Side-chain preferences of a minibinder against an adenine-specific DNA methyltransferase

A tryptophan stands out on the surface of the target, a site-specific DNA-methyltransferase (adenine-specific) from Pseudomonadota. It belongs to a largely hydrophobic site with several charged residues, against which a helical minibinder of 78 residues was modelled.

Target sequence: MGNNKAKLNAFHHRLAQLTFFDPACGCGNFLVIAYRELRQLELAILEKVHKKAQLLEIDTLIKLDVNQCYGIELEEFPAQIAQVALWLTDHQMNQQVSAMFGVYFVRIPLKTSATIVHANALQIDWRNVCPHASFIMAIRLLLAKIFAIYNKMQI

Starting binder: MESISEIYKELSKFSPEELEKVLKSPKFGRKYERRLDKIFEKFENGGIDEEEFARQIIEVFKEMKEEALRELARRRRS

Co-folded model of the target and the binder:
Amino acid sequence: MGNNKAKLNAFHHRLAQLTFFDPACGCGNFLVIAYRELRQLELAILEKVHKKAQLLEIDTLIKLDVNQCYGIELEEFPAQIAQVALWLTDHQMNQQVSAMFGVYFVRIPLKTSATIVHANALQIDWRNVCPHASFIMAIRLLLAKIFAIYNKMQI
Amino acid sequence: MESISEIYKELSKFSPEELEKVLKSPKFGRKYERRLDKIFEKFENGGIDEEEFARQIIEVFKEMKEEALRELARRRRS
Repeated sequence: MGNNKAKLNAFHHRLAQLTFFDPACGCGNFLVIAYRELRQLELAILEKVHKKAQLLEIDTLIKLDVNQCYGIELEEFPAQIAQVALWLTDHQMNQQVSAMFGVYFVRIPLKTSATIVHANALQIDWRNVCPHASFIMAIRLLLAKIFAIYNKMQI
Repeated sequence: MESISEIYKELSKFSPEELEKVLKSPKFGRKYERRLDKIFEKFENGGIDEEEFARQIIEVFKEMKEEALRELARRRRS
């Protein structure tokens, strides 16, 4: 039924619009959890819609990216680790996509990245860190993935 | 590298799966969810300004990470 495929594709597009914000992100552990769960949901959608077809240009079908993740961290080294941890998570998910569809998919690190600001969160305007959505909603979405509050978020 | 806080450094030693199990435990999640919901409500209702909201959110996030680390360390003791 084309209507079910259309609903899944619309949901997939909405997932790509989400943002996640941790204003004290440390080495990025909470952001990594949220991003991994989001990418695992994307993989499940792609499997259902495309039934593991091999001929697809998979890079046009992957919509989710580490650039949906935002963080503030006071210390330079943890901020750098958070950036690397999110990229590593992205790489691991891309390996799972490659295995599922029998293709080779990698993302070029210089193309996009998470926004991890090395700053004192109490001294900056959080709207300047997360400008694509309400920072309140971005924090709530992070919490939903951290605490499994699925019914509250309808995701 | 040695200048990072002990809490954040120690958390990085645990897998995301291990941390997720702690964060999703009923008592842990309910405790911090309730605190954060109160802060969100106060901010949305105009009871605190952005500076106070940021201060309270940061405090809760740091406490969550500290408690998560203590629980992870406890679970790894054999």

All structures and binding effects described here were computed, and none was measured. Each candidate carried swaps made in the parent, the best design up to that point. Swapped residues always belong to the binder, and their contact partners to the target.

(1) P16L and F61I replaced Pro16, which lay against target Val32, and Phe61 in helix 4, which met target Asp22, Pro23, Ile139, Leu142 and Leu143. Due to these swaps, the predicted interaction was undermined, and the parent was kept. Leu16 touched Asn29 instead, while Ile61 retained only Pro23, suggesting that it could not fill the space left by the ring.

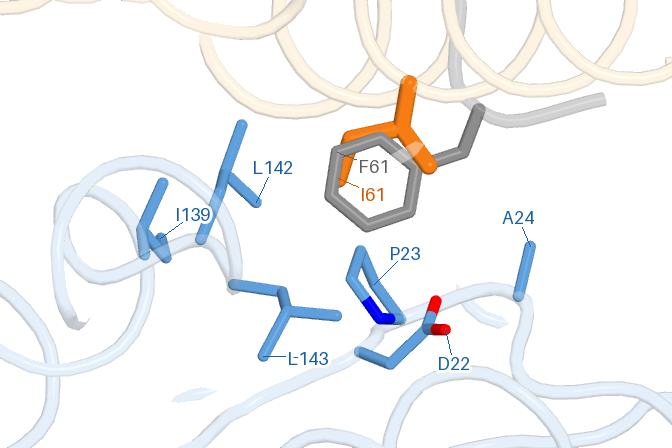
F61I near target Asp22, Pro23, Ile139 and Leu143, with the old side chain gray, the new one orange and target residues blue. Throughout, dashed lines are the polar contacts of just the one model drawn; some don't hold up in repeat predictions, and the text doesn't count them.

(2) Y8I, L11Y, L36W and F40Q altered helices 1 and 3. Tyr8 had touched target Gly26 and Glu73, Leu11 had grazed Asn29, Leu36 had met Leu143, and Phe40 had covered Ile136, Ile139, Arg140 and Leu143. From what the model said, the set likely diminished binding greatly. No reliable pose emerged, although a polar glutamine plausibly suited that mostly nonpolar patch poorly.

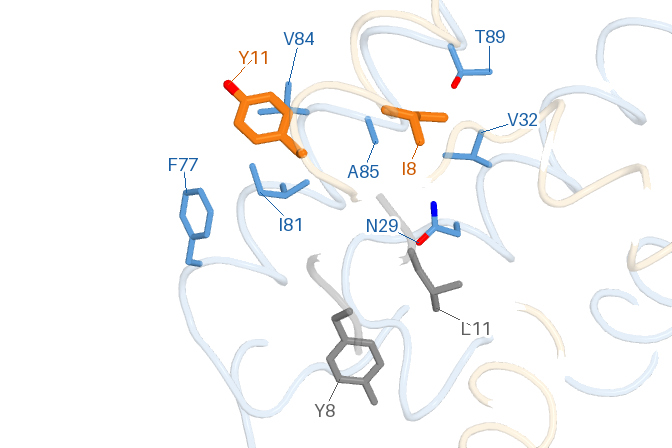
Y8I and L11Y, overlaid on the parent's pose, near target Asn29, Phe77 and Ile81.

(3) E17I, L23I, F40V and M64A changed Phe40 along with Glu17, which brushed target Arg36, Leu23, which touched Phe30 and Ile146, and Met64, which touched Phe30 and Phe147. Were the binder to take these on, the expected result would be a large loss of binding. The complex could not be placed confidently. Shortening residues 40 and 64 may have left hydrophobic surface uncovered.

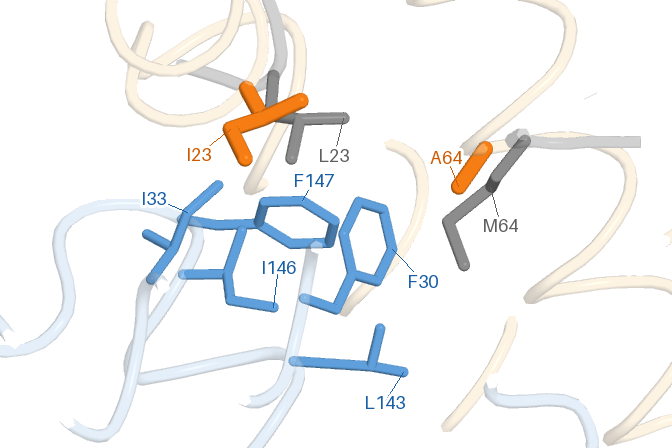
L23I and M64A near target Phe30, Ile146 and Phe147.

(4) S5W, F61M, K62M and K65V fell mostly in helix 4. Ser5 had skimmed target Glu75 and Lys62 had no steady partner, but Lys65, near Phe61, had formed a salt bridge with Asp22, hydrogen-bonded to the Ala24 backbone and touched Phe30. Put simply, the swaps were predicted to make this binder stick far less tightly. The pose was unresolved, but valine could not reproduce either polar bond, which probably contributed.

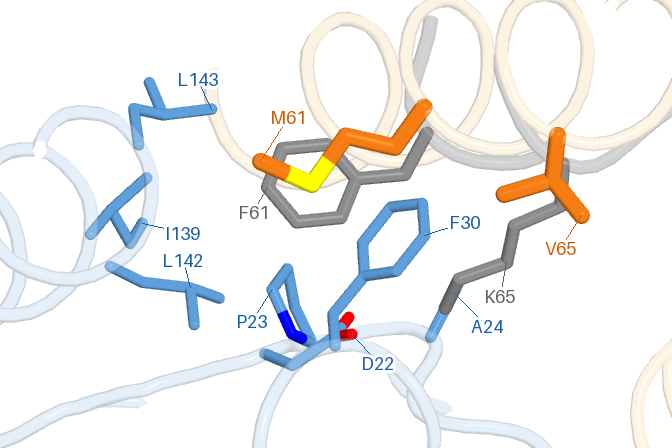
F61M and K65V, overlaid on the parent's pose, near target Asp22, Ala24 and Phe30.

(5) D37K, E50N, I58L and K65F replaced Lys65 and two other salt-bridging residues, Asp37 (paired with target Lys152) and Glu50 (with Arg127). Ile58 had rested on Pro23, Ala24, Ala121 and the tryptophan, Trp126. Versus the parent, this candidate was probably much the weaker binder in the model. It had no dependable pose, and lost charge pairing was one possible cause.

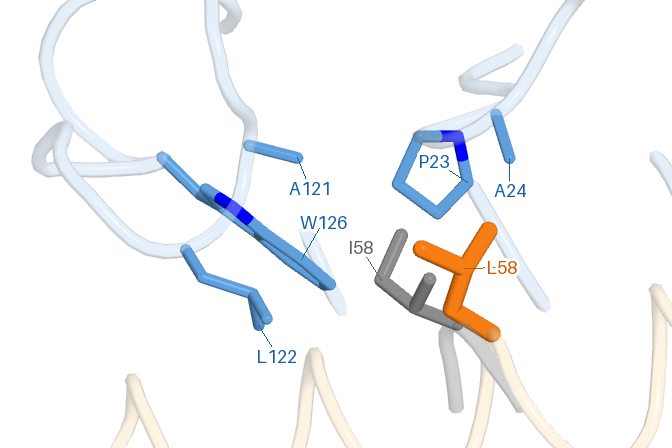
I58L, overlaid on the parent's pose, near target Pro23, Ala121 and Trp126.

(6) S12G and E33N changed Ser12, marginally in reach of target Cys27 and Asn29, and Glu33, which touched Ile149 and paired with Lys152. Introducing them gave a steep decline in predicted binding. No contacts could be assigned, though glycine may have loosened helix 1 while asparagine gave up the salt bridge.

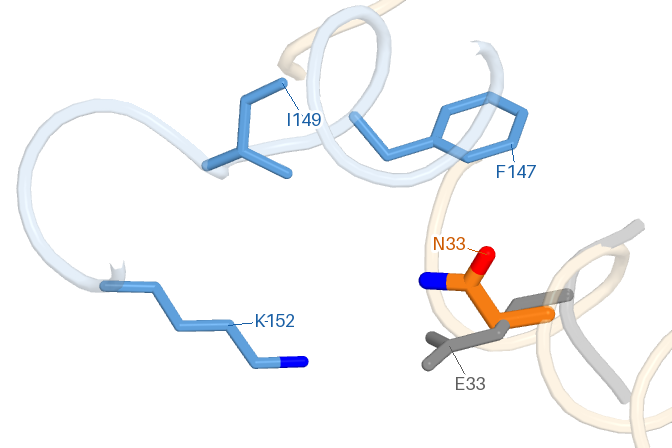
E33N near target Phe147, Ile149 and Lys152.

(7) E20D and F61P altered Glu20, which lay on target Ile33 close to the like-charged Glu37, and the broadly engaged Phe61. Due to this pair, the computed interaction was severely undermined, leaving no credible pose. Proline lacks both the aromatic ring and a backbone amide hydrogen, so it may have cost packing and distorted helix 4.

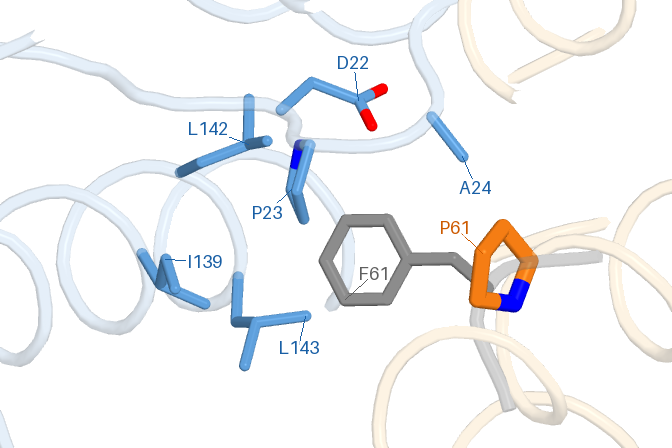
F61P, overlaid on the parent's pose, near target Pro23, Ile139 and Leu142.

(8) G29A, L36V, F40W and E50K replaced Gly29, which grazed target Phe147, Leu36 and Phe40, which shared Leu143, and Glu50, the partner of Arg127. According to the model, they likely diminished binding sharply. The geometry was uncertain, but tryptophan may have crowded its patch, and Lys50 would have faced another positive charge.

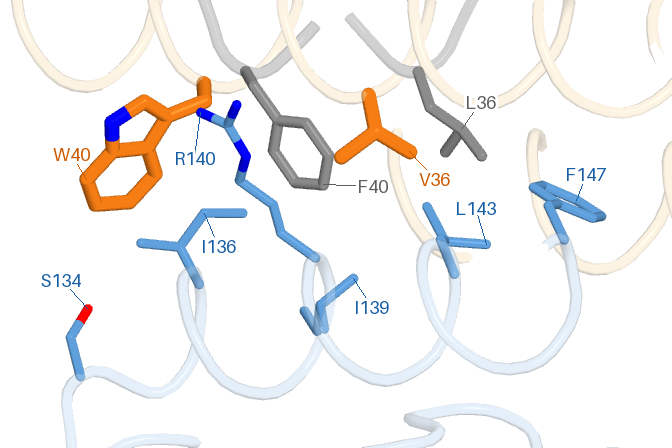
F40W and L36V near target Ile136, Ile139 and Leu143.

(9) E17R and I57E changed Glu17, at the edge of target Arg36, and Ile57, which leaned on Trp126. Were the binder to adopt both, a large loss of binding would be expected. No pose was established. Likely liabilities were a carboxylate in nonpolar surroundings and an arginine facing another arginine.

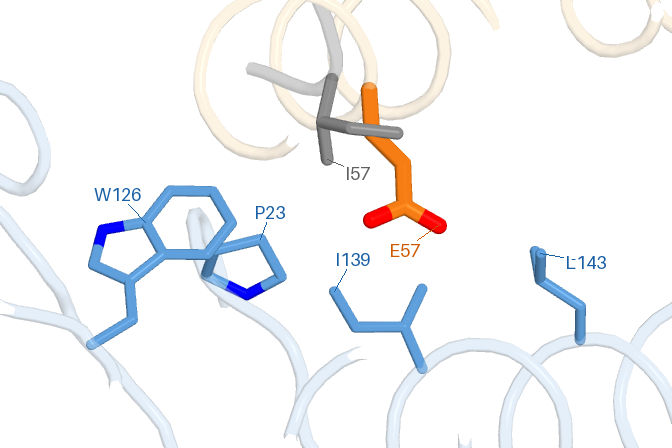
I57E, overlaid on the parent's pose, near target Trp126 and Ile139.

(10) M1V and F61Y replaced Met1, which had no steady contact, and added a hydroxyl to the ring between target Pro23 and Ile139. Put simply, the modelled binder stuck far less tightly, with no trustworthy pose. Tyr61 was the likelier cause, perhaps because its hydroxyl found neither room nor a partner.

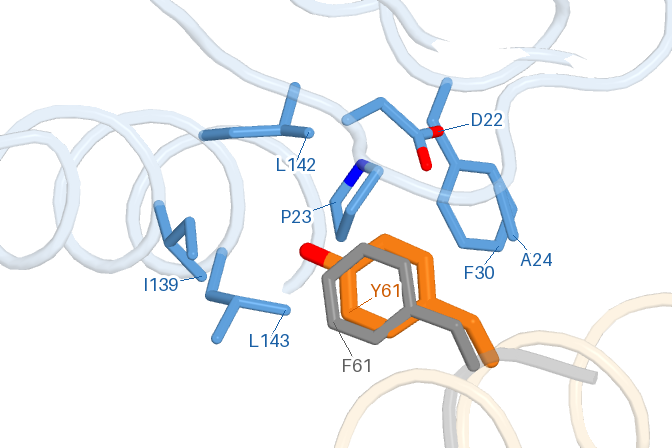
F61Y near target Asp22, Pro23, Phe30 and Ile139.

(11) F40M and A54L altered Phe40, on the patch around target Ile139, and Ala54, against Trp126. Versus the parent, the candidate was predicted to be much the weaker binder. Its placement was unclear. Leucine may have been too bulky beside the tryptophan, or flexible methionine a poor substitute for a flat ring.

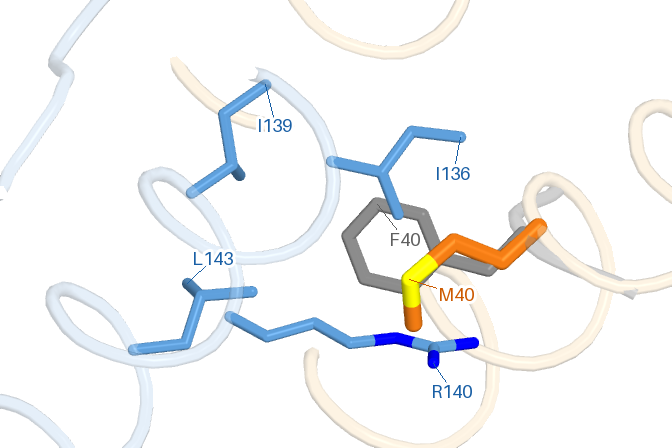
F40M, overlaid on the parent's pose, near target Ile136, Ile139 and Arg140.

(12) E20K and L36F changed Glu20 in helix 2, close to target Glu37, and Leu36 in helix 3, on Leu143. Introducing them gave a large improvement in predicted binding, and this candidate became the parent. Lys20 formed a salt bridge with Glu37, while Phe36 stayed on Leu143. Binder Ile7 and Glu10 gained contact with target Phe77, although binder Tyr8 lost its partners and Glu33 its salt bridge. Turning repulsion into attraction probably helped, but its share could not be separated from that of the added ring.

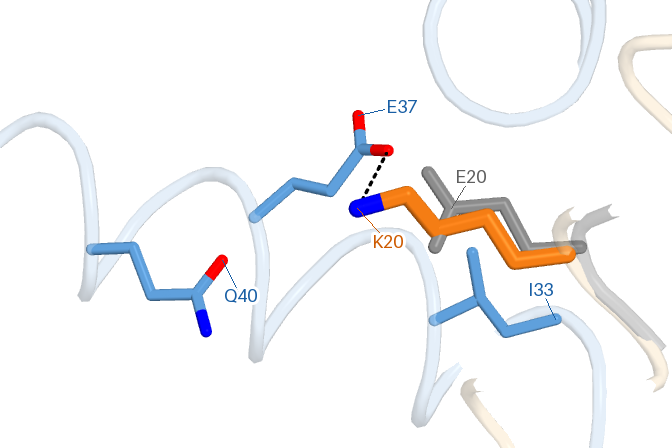
E20K near target Ile33, Glu37 and Gln40.

(13) L19A, E33K, F43Y and F61E were made in the new parent. Leu19 had touched target Asn29, Phe30 and Ile33, Glu33 had met Ile149 and Tyr150, Phe43 had met Ile136, and Phe61 had added Phe30 to its earlier partners. Due to these swaps, the predicted interaction was badly undermined. No pose was secure, and a charge at position 61, among hydrophobic residues and near target Asp22, was a plausible reason.

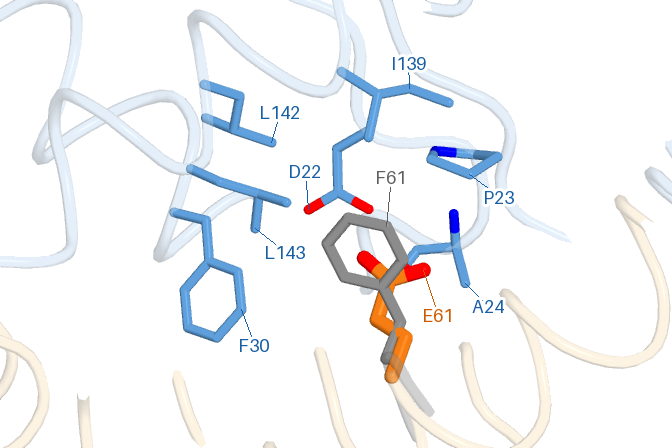
F61E, overlaid on the parent's pose, near target Asp22, Phe30 and Ile139.

(14) E10D and F36V shortened Glu10, which lay along target Phe77 and Ile81, and Phe36, on Leu143. From what the model said, the pair likely diminished binding greatly. The contacts could not be resolved, but both replacements have less reach and favor helices less, which may have mattered.

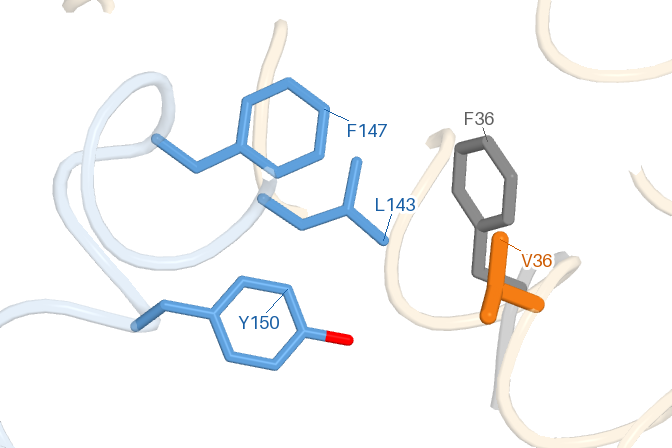
F36V, overlaid on the parent's pose, near target Leu143, Phe147 and Tyr150.

(15) F14K and I57F replaced Phe14, a loop residue on target Asn29 and Val32, and Ile57, on Trp126. Were the binder to take on both, the computed result would be a large loss of binding. Lys14 hydrogen-bonded to Asn29 and the Cys27 backbone, while Phe57 met Pro23 and Ile139 instead of Trp126. Binder Phe61 lost Pro23 and Ile58 lost Ala121, so the new ring may have displaced its neighbors.

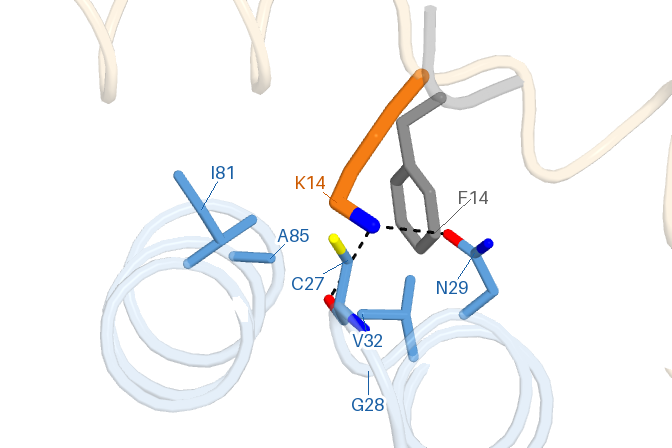
F14K near target Cys27, Asn29, Val32 and Ala85.

(16) L23V and I58A trimmed Leu23, on target Phe30 and Ile146, and Ile58, on Ala121, Leu122 and Trp126. Put simply, the binder was predicted to stick far less tightly. No convincing pose remained, perhaps because the smaller side chains left gaps in two hydrophobic patches.

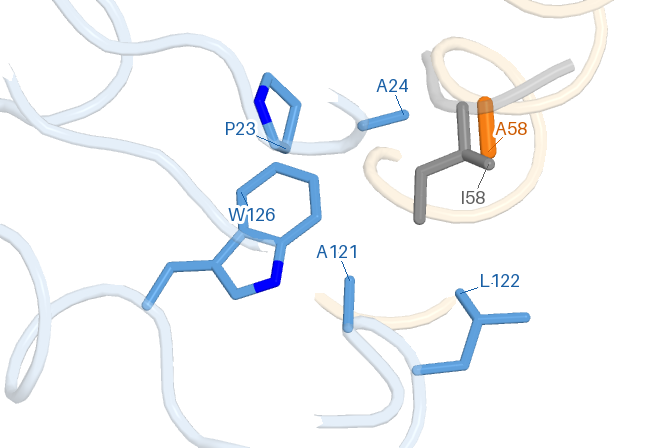
I58A, overlaid on the parent's pose, near target Ala121, Leu122 and Trp126.

(17) S5Q, Y8N, S12A and I58L changed three helix 1 residues that lacked steady contacts, together with Ile58 beside target Trp126. Versus the parent, this candidate was probably the stronger binder in the model, and it was carried forward. The pose shifted: Gln5 reached Leu74, Asn8 touched Gly26 and hydrogen-bonded to the Ala24 backbone, and Ala12 grazed Cys27 and Asn29. Leu58 added Pro23 to the old partners, while binder Ile7 and Glu10 left target Phe77. The new contacts may have outweighed those lost, but no swap was isolated, and I58L had also appeared in the unsuccessful candidate 5.

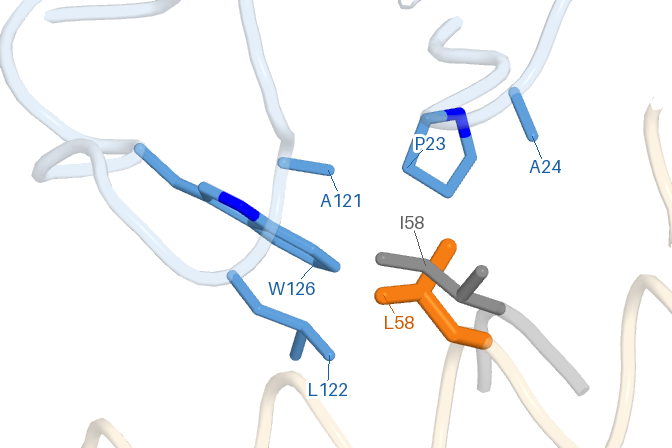
I58L near target Pro23, Ala121, Leu122 and Trp126.

The best design overall was candidate 17, which carried S5Q, Y8N, S12A, E20K, L36F and I58L. Its interface was modelled with confidence, and its predicted binding was far better than that of the starting design.

Final binder: MESIQEINKELAKFSPEELKKVLKSPKFGRKYERRFDKIFEKFENGGIDEEEFARQILEVFKEMKEEALRELARRRRS

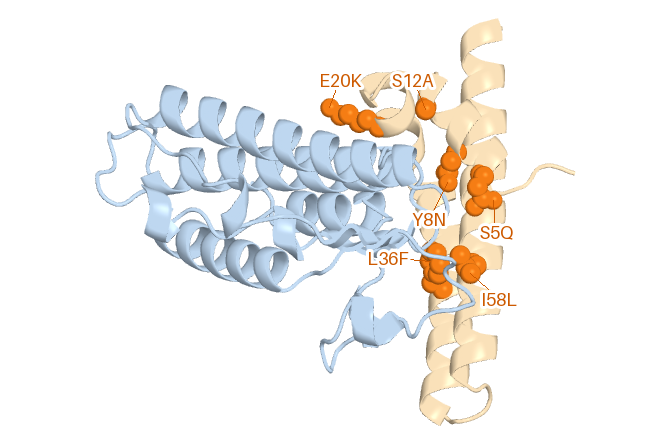
The whole final complex, with the target pale blue, the binder pale orange and side chains that differ from the start as orange spheres.

The predictions favored a hydrophobic core centered on binder helix 4. Phe61 lay against target Asp22, Pro23 and Ile139, while Phe53, the small Ala54 and the aliphatic Ile57 and Leu58 gathered around target Trp126. Binder Phe36 and Phe40 covered target Ile139, and binder Leu19, Leu23 and Met64 covered target Phe30. Around this core, they favored complementary charges: binder Lys20 and Lys24 with target Glu37, Lys65 with Asp22, Glu17 with Arg36, Glu33 with Lys145, and Glu50 with Arg127. Binder Asn8 and Lys65 also supplied hydrogen bonds to the backbone of target Ala24.

The predictions disfavored every candidate that replaced binder Phe40, Ile57, Phe61 or Lys65, as well as those that shrank residue 36 or 58 or enlarged residue 54. Because swaps always came in groups, these preferences remain inferences, but together they argue against cavities, added bulk at tightly packed positions and buried charge in the core, and against giving up salt bridges at its edge.